# Designing a minibinder against an HPF/RaiA family protein

The target was a bacterial ribosome-associated protein of the HPF/RaiA family.

Target sequence: MQSPLQVDFHGLDPSPAVSYRIERGISHLEKLFPRIIDARVVVEKSHRHQRKGMPYRVRIELNVPGERLVVGREPGLDPAHADVYVAIRDAFAAMERILQDYSRKMRGKVKAHASPVAVGEIARLFPYEGYGFLLTDDQREVYFDANAVLNGNFDHLEVGVRVKFCEELGEKGPQASTVYA

Starting 65-residue binder: GPAISQEQFDEILDSLGLDSSKASNVEIPLDEDPDDPVAARFEYDGKTYYLLRFDGFYVLIRADN

The predicted pose of the binder on its target:
């Protein structure tokens, strides 16, 4: 496994067997999605309104280029798992589906939810190549293609101009889907 | 009705390792759409997050630099 992995246990003693199963799960995801930067997995034994046989929950946190993904079981939908290995299996199956679907399908659905219009400053322009970068107030660079600029106004942009934009996750990281110039 | 209630939002964030009291500008869709997984949009530590509902799981997505 090339990426750092942290396994945390909350409400139970650390288990080498559980850690090993999680390491295998992360190694499987790395084979399918080699751009994983690092991972953290939290195994938790719940203490709310507890009955005997306290249920397990597993949370998977992945950093990939340009985004962070966290998957966890919906609270209150099903009883939490009494078998920690079933909880692990289900969480990793869900993460695998998200990674597959997110890279192909889910970007458009996130974009379609009229994300708040953000403000950025034009940081770099490549007029002949037809793209540029915005810099946000929190110092993130956001890529945009000339085709994302409304009304064909890409050629009128200058470095230092503040623009409104909508952000989405692109193939190579965050990008602007629309720039209001 | 809404995709999730405010109480559900708070519980979900806690289960995903976030302090729900630090979330701001929370927008929860007024009507559930079975073809649209987004359950909420909010700001946390100055960044925009999307909460997706996905087959009995929730997914939290944040774009980084």
């Amino acid at each position: 496994m090339q990426s750092p992995l942290q396994v945390d246990f909350h409400g139970l003693d650390p288990s080498p067997a559980v850690s090993y199963r999680i390491e295998r799960g992360i190694s499987h995801l790395e084979k399918l999605f080699p751009r994983i930067i690092d991972a953290r997995v939290v195994v938790e034994k719940s203490h709310r309104h507890q009955r005997k046989g306290m249920p397990y929950r597993v949370r998977i946190e992945l950093n990939v280029p340009g985004e962070r993904l966290v998957v966890g079981r919906e609270p209150g939908l099903d009883p939490a798992h009494a078998d920690v290995y079933v909880a692990i299996r289900d969480a990793f199956a869900a993460m695998e589906r998200i990674l597959q679907d997110y890279s192909r399908k889910m970007r458009g659905k996130v974009k379609a939810h009229a994300s708040p219009v953000a403000v950025g400053e034009i940081a770099r322009l490549f007029p002949y190549e037809g793209y540029g970068f915005l810099l946000t107030d929190d110092q993130r660079e956001v890529y945009f293609d000339a085709n994302a600029v409304l009304n064909g106004n890409f050629d009128h942009l200058e470095v230092g101009v503040r623009v409104k934009f909508c952000e989405e996750l692109g193939e190579k990281g965050p990008q602007a889907s629309t720039v209001y110039a | 009705g809404p995709a999730i209630s405010q109480e559900q939002f708070d519980e979900i964030l806690d289960s995903l390792g976030l302090d729900s009291s630090k979330a701001s500008n929370v927008e929860i869709p007024l009507d559930e759409d079975p073809d649209d997984p987004v359950a909420a949009r909010f700001e946390y530590d100055g960044k925009t997050y999307y909460l997706l509902r996905f087959d009995g799981f929730y997914v939290l997505i944040r774009a980084d630099n």

Every structure and binding outcome here comes from prediction, and nothing was measured.

## Round 1: F57A and Y58R

F57A with Y58R was a probable impairment relative to the starting design, our first baseline. In the binder's third strand, Phe57 had rested against target Val71, Gly72, Arg73 and the helix bearing Asp90, Ala91 and Ala94. Its neighbor Tyr58 had paired backbones with target Gly72 and leaned on Glu74. The variant could not be placed confidently. Losing aromatic packing was a plausible cause, though neither substitution could be blamed individually.

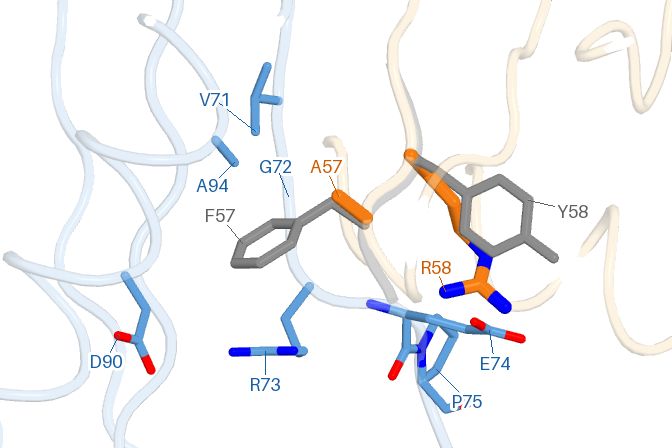
F57A and Y58R overlaid on the earlier pose near target Val71 to Pro75, Asp90 and Ala94, with old side chains gray, new ones orange and target residues blue. These views use one predicted model apiece and draw its polar contacts as dashes; the text goes by what most predictions agree on, which may be fewer bonds.

## Round 2: D35E

In predicted binding, D35E was neither a gain nor a loss. Binder loop residue Asp35 had hydrogen-bonded to target Lys109 through its backbone, and glutamate did the same. A backbone contact would be expected to tolerate a slightly longer side chain. The baseline kept Asp35.

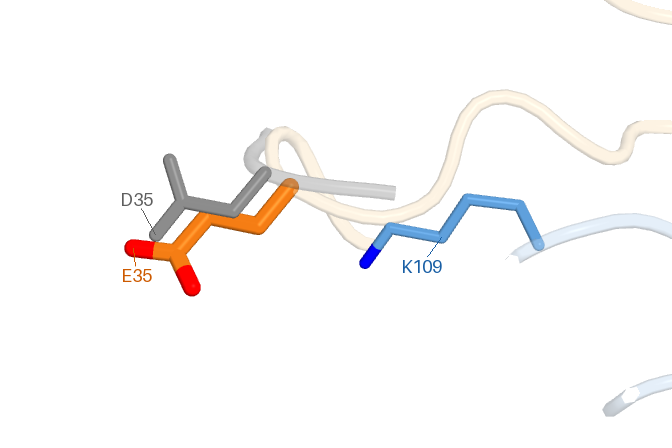
D35E beside target Lys109.

## Round 3: I28L and K47F

Binding-wise, the variant with I28L and K47F was predicted to be improved. Neither binder position, 28 in a loop or 47 in the second strand, touched the target consistently before or after. Elsewhere, binder Leu16 picked up target Gly72, while binder Pro37 lost its packing on target Lys109. These shifts did not clearly explain the gain, and the substitutions were never separated. Both entered the baseline.

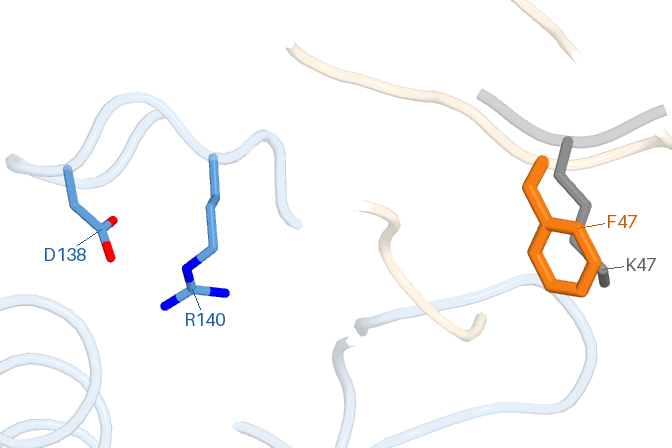
K47F with target Asp138 and Arg140.

## Round 4: R62K

R62K was a probable impairment. Arg62, in the binder's third strand, had paired backbones with target Arg68 and packed against it despite their like charges. Lysine preserved the charge but yielded no reliable complex, suggesting that arginine's reach or flat guanidinium group mattered.

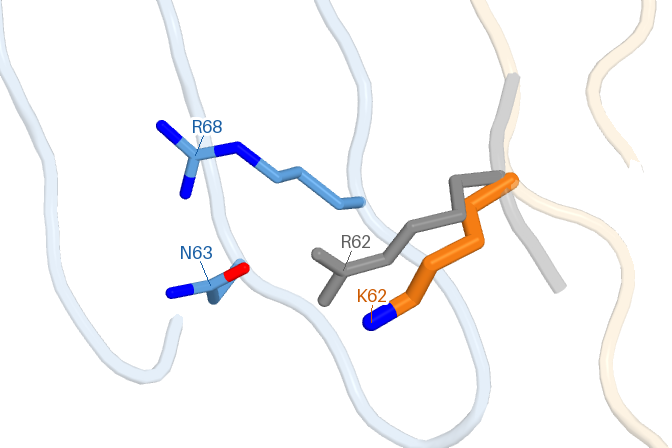
R62K overlaid on the earlier pose near target Asn63 and Arg68.

## Round 5: L16Y

For predicted binding, L16Y was a large step backward from the baseline. Leu16, on the binder's first helix, had sat against Val70 and Gly72 of a target strand. With tyrosine, the pose became uncertain. The larger, rigid ring may have fitted poorly between helix and strand.

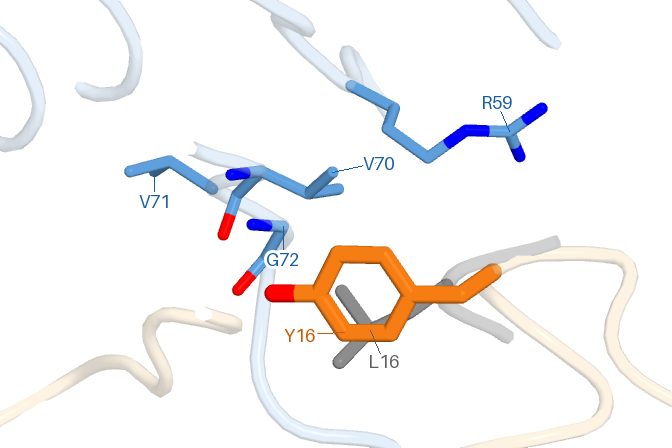
L16Y overlaid on the earlier pose near target Arg59 and Val70 to Gly72.

## Round 6: A63K

The A63K variant was computed to bind better. Ala63, at the end of the binder's third strand, had only grazed target Gly66. Lysine reached target Glu67, packing along it and forming a salt bridge. A long, positive side chain apparently suited this acidic neighbor, and A63K was carried forward.

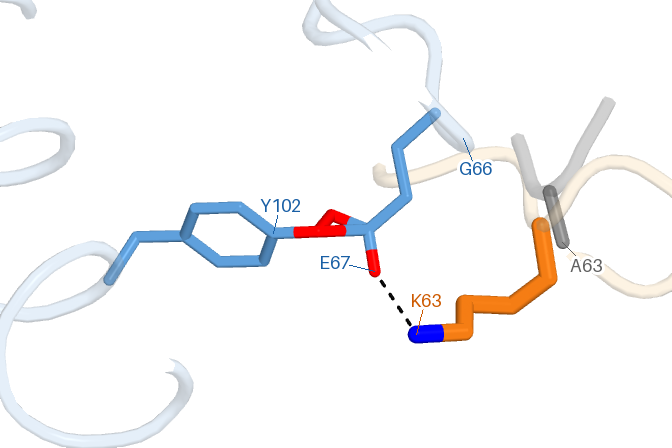
A63K with target Gly66, Glu67 and Tyr102.

## Round 7: R62E

R62E was a probable impairment, and a severe one. On paper, glutamate would turn the repulsion between binder Arg62 and target Arg68 into an attraction. Instead, no convincing pose emerged. With lysine also disfavored, charge alone seemed a poor guide here.

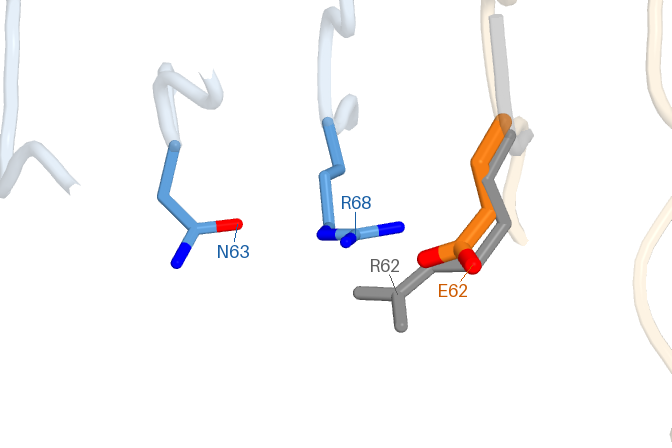
R62E near target Asn63 and Arg68.

## Round 8: S15I

In modelled binding, S15I came out about level with the baseline. Ser15, on the binder's first helix, had merely brushed the target. Isoleucine packed against target Arg57 and Pro75, and its backbone hydrogen-bonded to Arg59. The binder also gained loop contacts with target Lys109 and His113, but its Arg53 and Asp55 lost their salt bridges to target Glu74 and Arg97, and its Phe57 slipped off target Val71. Gains and losses may have cancelled, and Ser15 stayed.

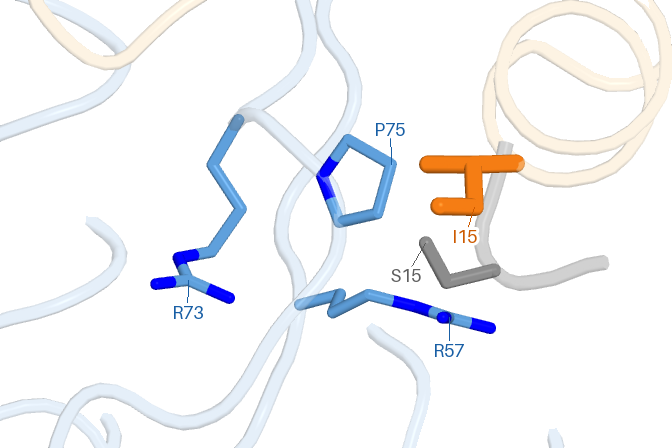
S15I with target Arg57, Arg73 and Pro75.

## Round 9: D64K

Predicted binding of the D64K variant was heavily impaired. Asp64, just beyond the binder's third strand, had packed on target Gly66, paired backbones with it and hydrogen-bonded to the backbone of Glu67. Lysine held no lasting contact, although binder Pro37 regained target Lys109. The short aspartate probably secured this end of the strand pairing.

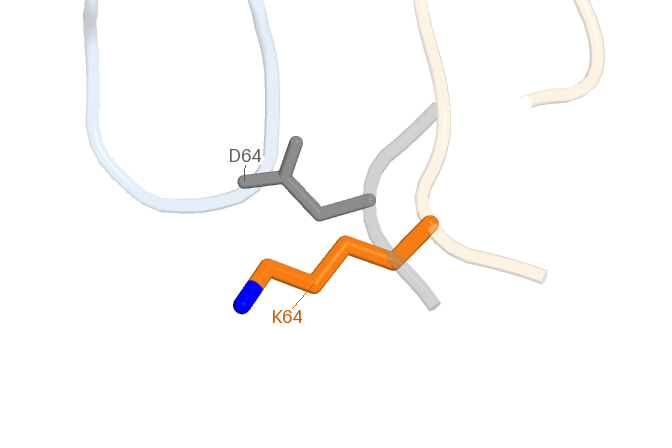
D64K with the old binder overlaid on the new pose and no target residue near enough to draw.

## Round 10: R62L

R62L was a probable major impairment. Leucine removed the like-charge encounter with target Arg68 and offered a hydrophobic surface, yet the binder again lacked a dependable pose. Positive, negative and neutral replacements had all fared worse. I inferred that binder Arg62 contributed through its particular shape, perhaps by stacking on target Arg68.

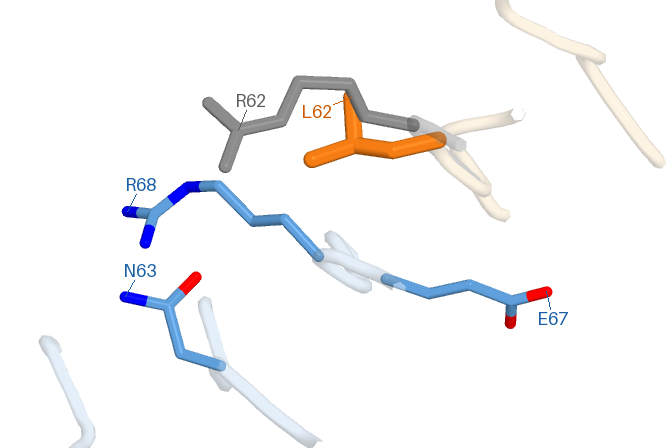
R62L overlaid on the earlier pose near target Asn63, Glu67 and Arg68.

## Round 11: G17A

In terms of predicted binding, G17A was a large improvement over the baseline. Gly17, in the loop after the binder's first helix, had only skimmed target Arg59, and alanine made no persistent contact. Around it, binder Leu16 moved from target Gly72 to Arg59, and binder Tyr58 gained packing on target Gly72 and Arg73. The close approach of like charges between binder Arg62 and target Arg68 also disappeared.

Alanine restricts the backbone more than glycine does, so it may have helped indirectly by settling the end of the helix. G17A joined the baseline.

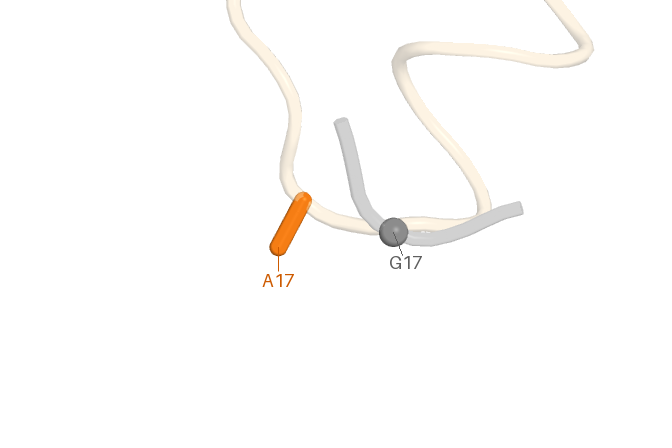
G17A with the old binder overlaid on the new pose and no target residue near enough to draw.

## Round 12: P37G

The P37G variant was predicted to bind far worse. Binder loop residue Pro37 had lain against Met106 and Lys109 on a target helix. Glycine left the complex poorly defined, plausibly because it removed both the packing surface and the ring that stiffened the loop.

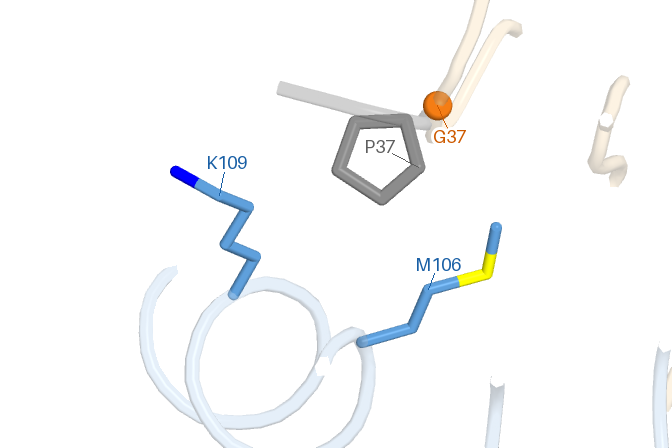
P37G overlaid on the earlier pose near target Met106 and Lys109.

## Round 13: F54R

F54R was a probable impairment. Phe54, in the binder's second strand, had covered Ala94, Arg97 and Ile98 on a target helix. Arginine formed a salt bridge with target Asp101, but gave up that packing and brought its charge close to Arg97. Binder Ile61 also lost target Tyr102. The new ion pair apparently could not repay the lost nonpolar contact.

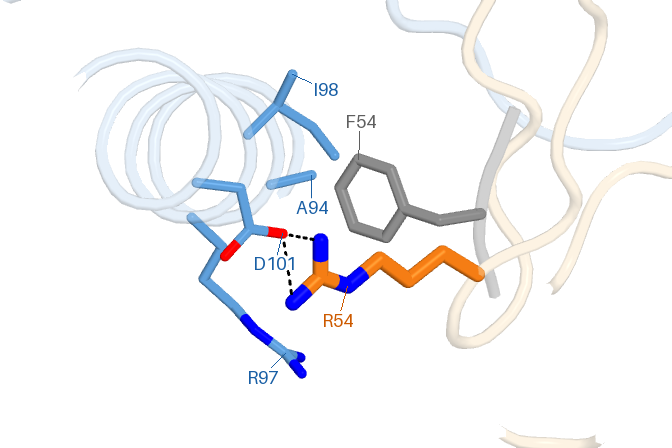
F54R with target Ala94, Arg97, Ile98 and Asp101.

## Round 14: Y58E

For modelled binding, Y58E was a long step backward. Binder Tyr58 had spread over target Gly72, Arg73 and Glu74. Glutamate kept the backbone pairing with Gly72 and hydrogen-bonded to the backbone of Glu74, but lost the ring's packing and approached Glu74's negative charge. Binder Ile12 and Leu16 also let go of target Pro75 and Arg59, respectively. Strand pairing alone seemed insufficient at this position.

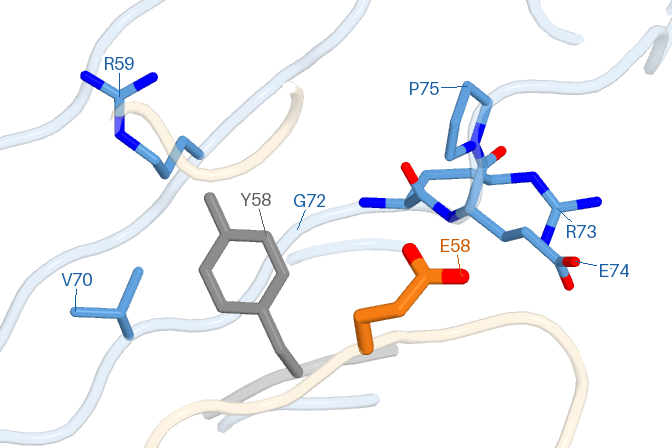
Y58E with target Arg59, Val70 and Gly72 to Pro75.

## Round 15: F57D

Computed binding of the F57D variant was sharply impaired. Binder Phe57 had filled the space between the target's Val71 to Arg73 strand and its neighboring helix. With aspartate, no trustworthy pose remained. A small carboxylate was probably a poor match for target Val71, Ala91 and Ala94, and may have been repelled by Asp90.

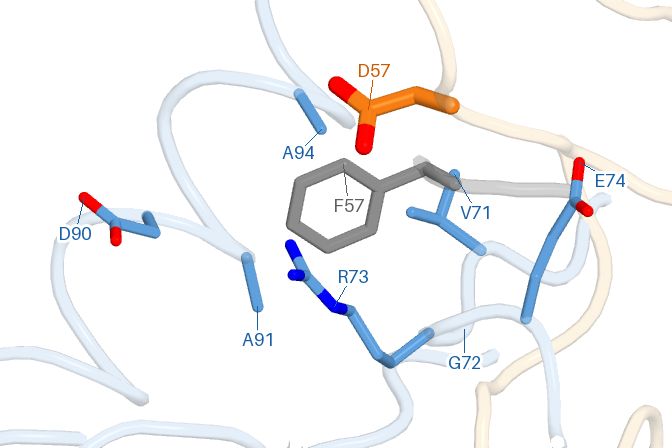
F57D overlaid on the earlier pose near target Val71 to Glu74, Asp90, Ala91 and Ala94.

## Round 16: L16F

L16F was a probable impairment, by a wide margin. Binder Leu16 had packed on target Arg59, whereas phenylalanine lay across Val70, Val71 and Gly72. Nearby, binder Gly56 traded its backbone pairing with target Glu74 for a hydrogen bond to Arg73. Binder Phe57 shifted from target Val71 toward Ile98, and binder Phe54 lost target Ala94. As with tyrosine, a ring here seemed too bulky, in this case disturbing the neighboring contacts.

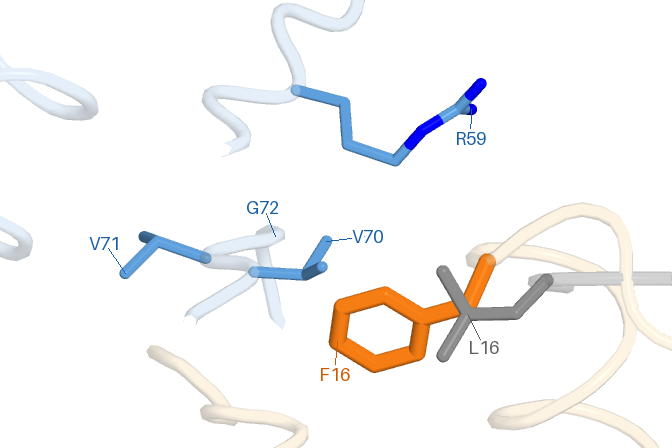
L16F with target Arg59 and Val70 to Gly72.

## Round 17: F54V and F57H

In predicted binding, F54V with F57H fell far behind the baseline. Binder Val54 kept target Ile98 but no longer reached Ala94 or Arg97. Binder His57 touched the same residues as phenylalanine had, though with a smaller, more polar ring. Binder Leu16 and Ile61 also lost target Arg59 and Tyr102, respectively. Poorer hydrophobic burial was a reasonable explanation, but the substitutions' shares could not be separated.

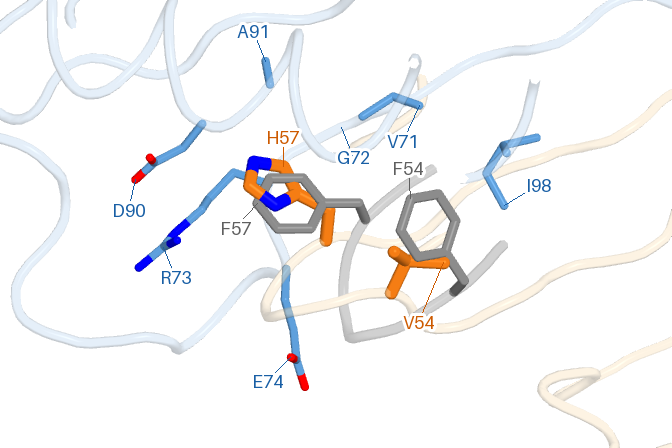
F54V and F57H with target Val71 to Glu74, Asp90, Ala91 and Ile98.

## Round 18: F54Y and Y58W

Binding-wise, the variant with F54Y and Y58W was expected to be impaired. Binder Tyr54 retained target Arg97 and Ile98 but lost Ala94. Binder Trp58 kept the backbone pairing with target Gly72, reached Val70 and exchanged packing on Arg73 for a hydrogen bond to its backbone. Meanwhile, binder Asp55 lost its salt bridge to target Arg97, and binder Phe57 withdrew from target Val71 and Gly72. Either enlarged side chain, or both, may have upset the fit.

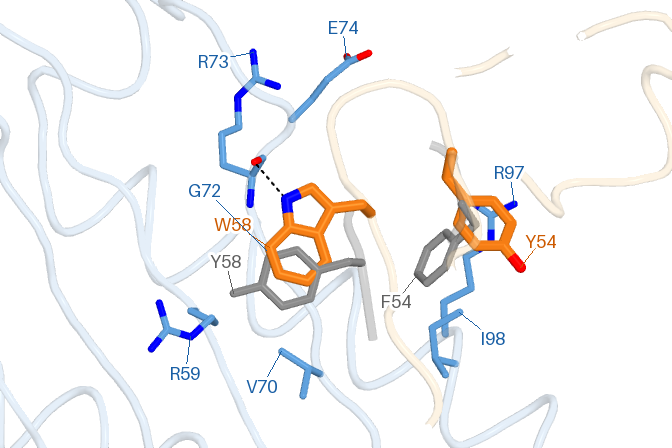
F54Y and Y58W with target Arg59, Val70, Gly72 to Glu74, Arg97 and Ile98.

## The resulting design

The best design was the baseline from round 11, carrying G17A, I28L, K47F and A63K. It had a confidently modelled interface and was predicted to bind far better than the start.

Final sequence: GPAISQEQFDEILDSLALDSSKASNVELPLDEDPDDPVAARFEYDGFTYYLLRFDGFYVLIRKDN

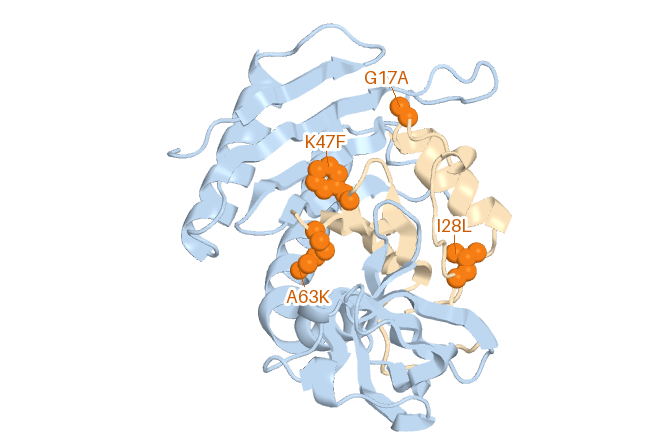
The final complex, with the target pale blue, the binder pale orange and side chains that differ from the start as orange spheres.

## What this target wants from a binder

The predictions favored a binder whose residues 56 to 64 paired backbones with the target's Gly66 to Glu74 stretch, with well-fitted side chains along it. They preferred binder Phe57 between that strand and target Ala91 and Ala94, Phe54 over target Ala94, Arg97 and Ile98, and Tyr58 across target Gly72 to Glu74. Toward the strand's far end, they favored binder Arg62 against target Arg68, Lys63 paired with target Glu67, and the short Asp64 at target Gly66.

On the flanks, the models preferred aliphatic Leu16 followed by Ala17 in the binder, and its rigid Pro37 against target Met106 and Lys109. Leu28 and Phe47 helped as a pair, without steady target contact.

The predictions argued against charges at the binder's aromatic positions, rings at 16, glycine at 37, lysine at 64 and every tested replacement for Arg62. Added contacts tended to bring no predicted benefit when they came at the expense of this central packing.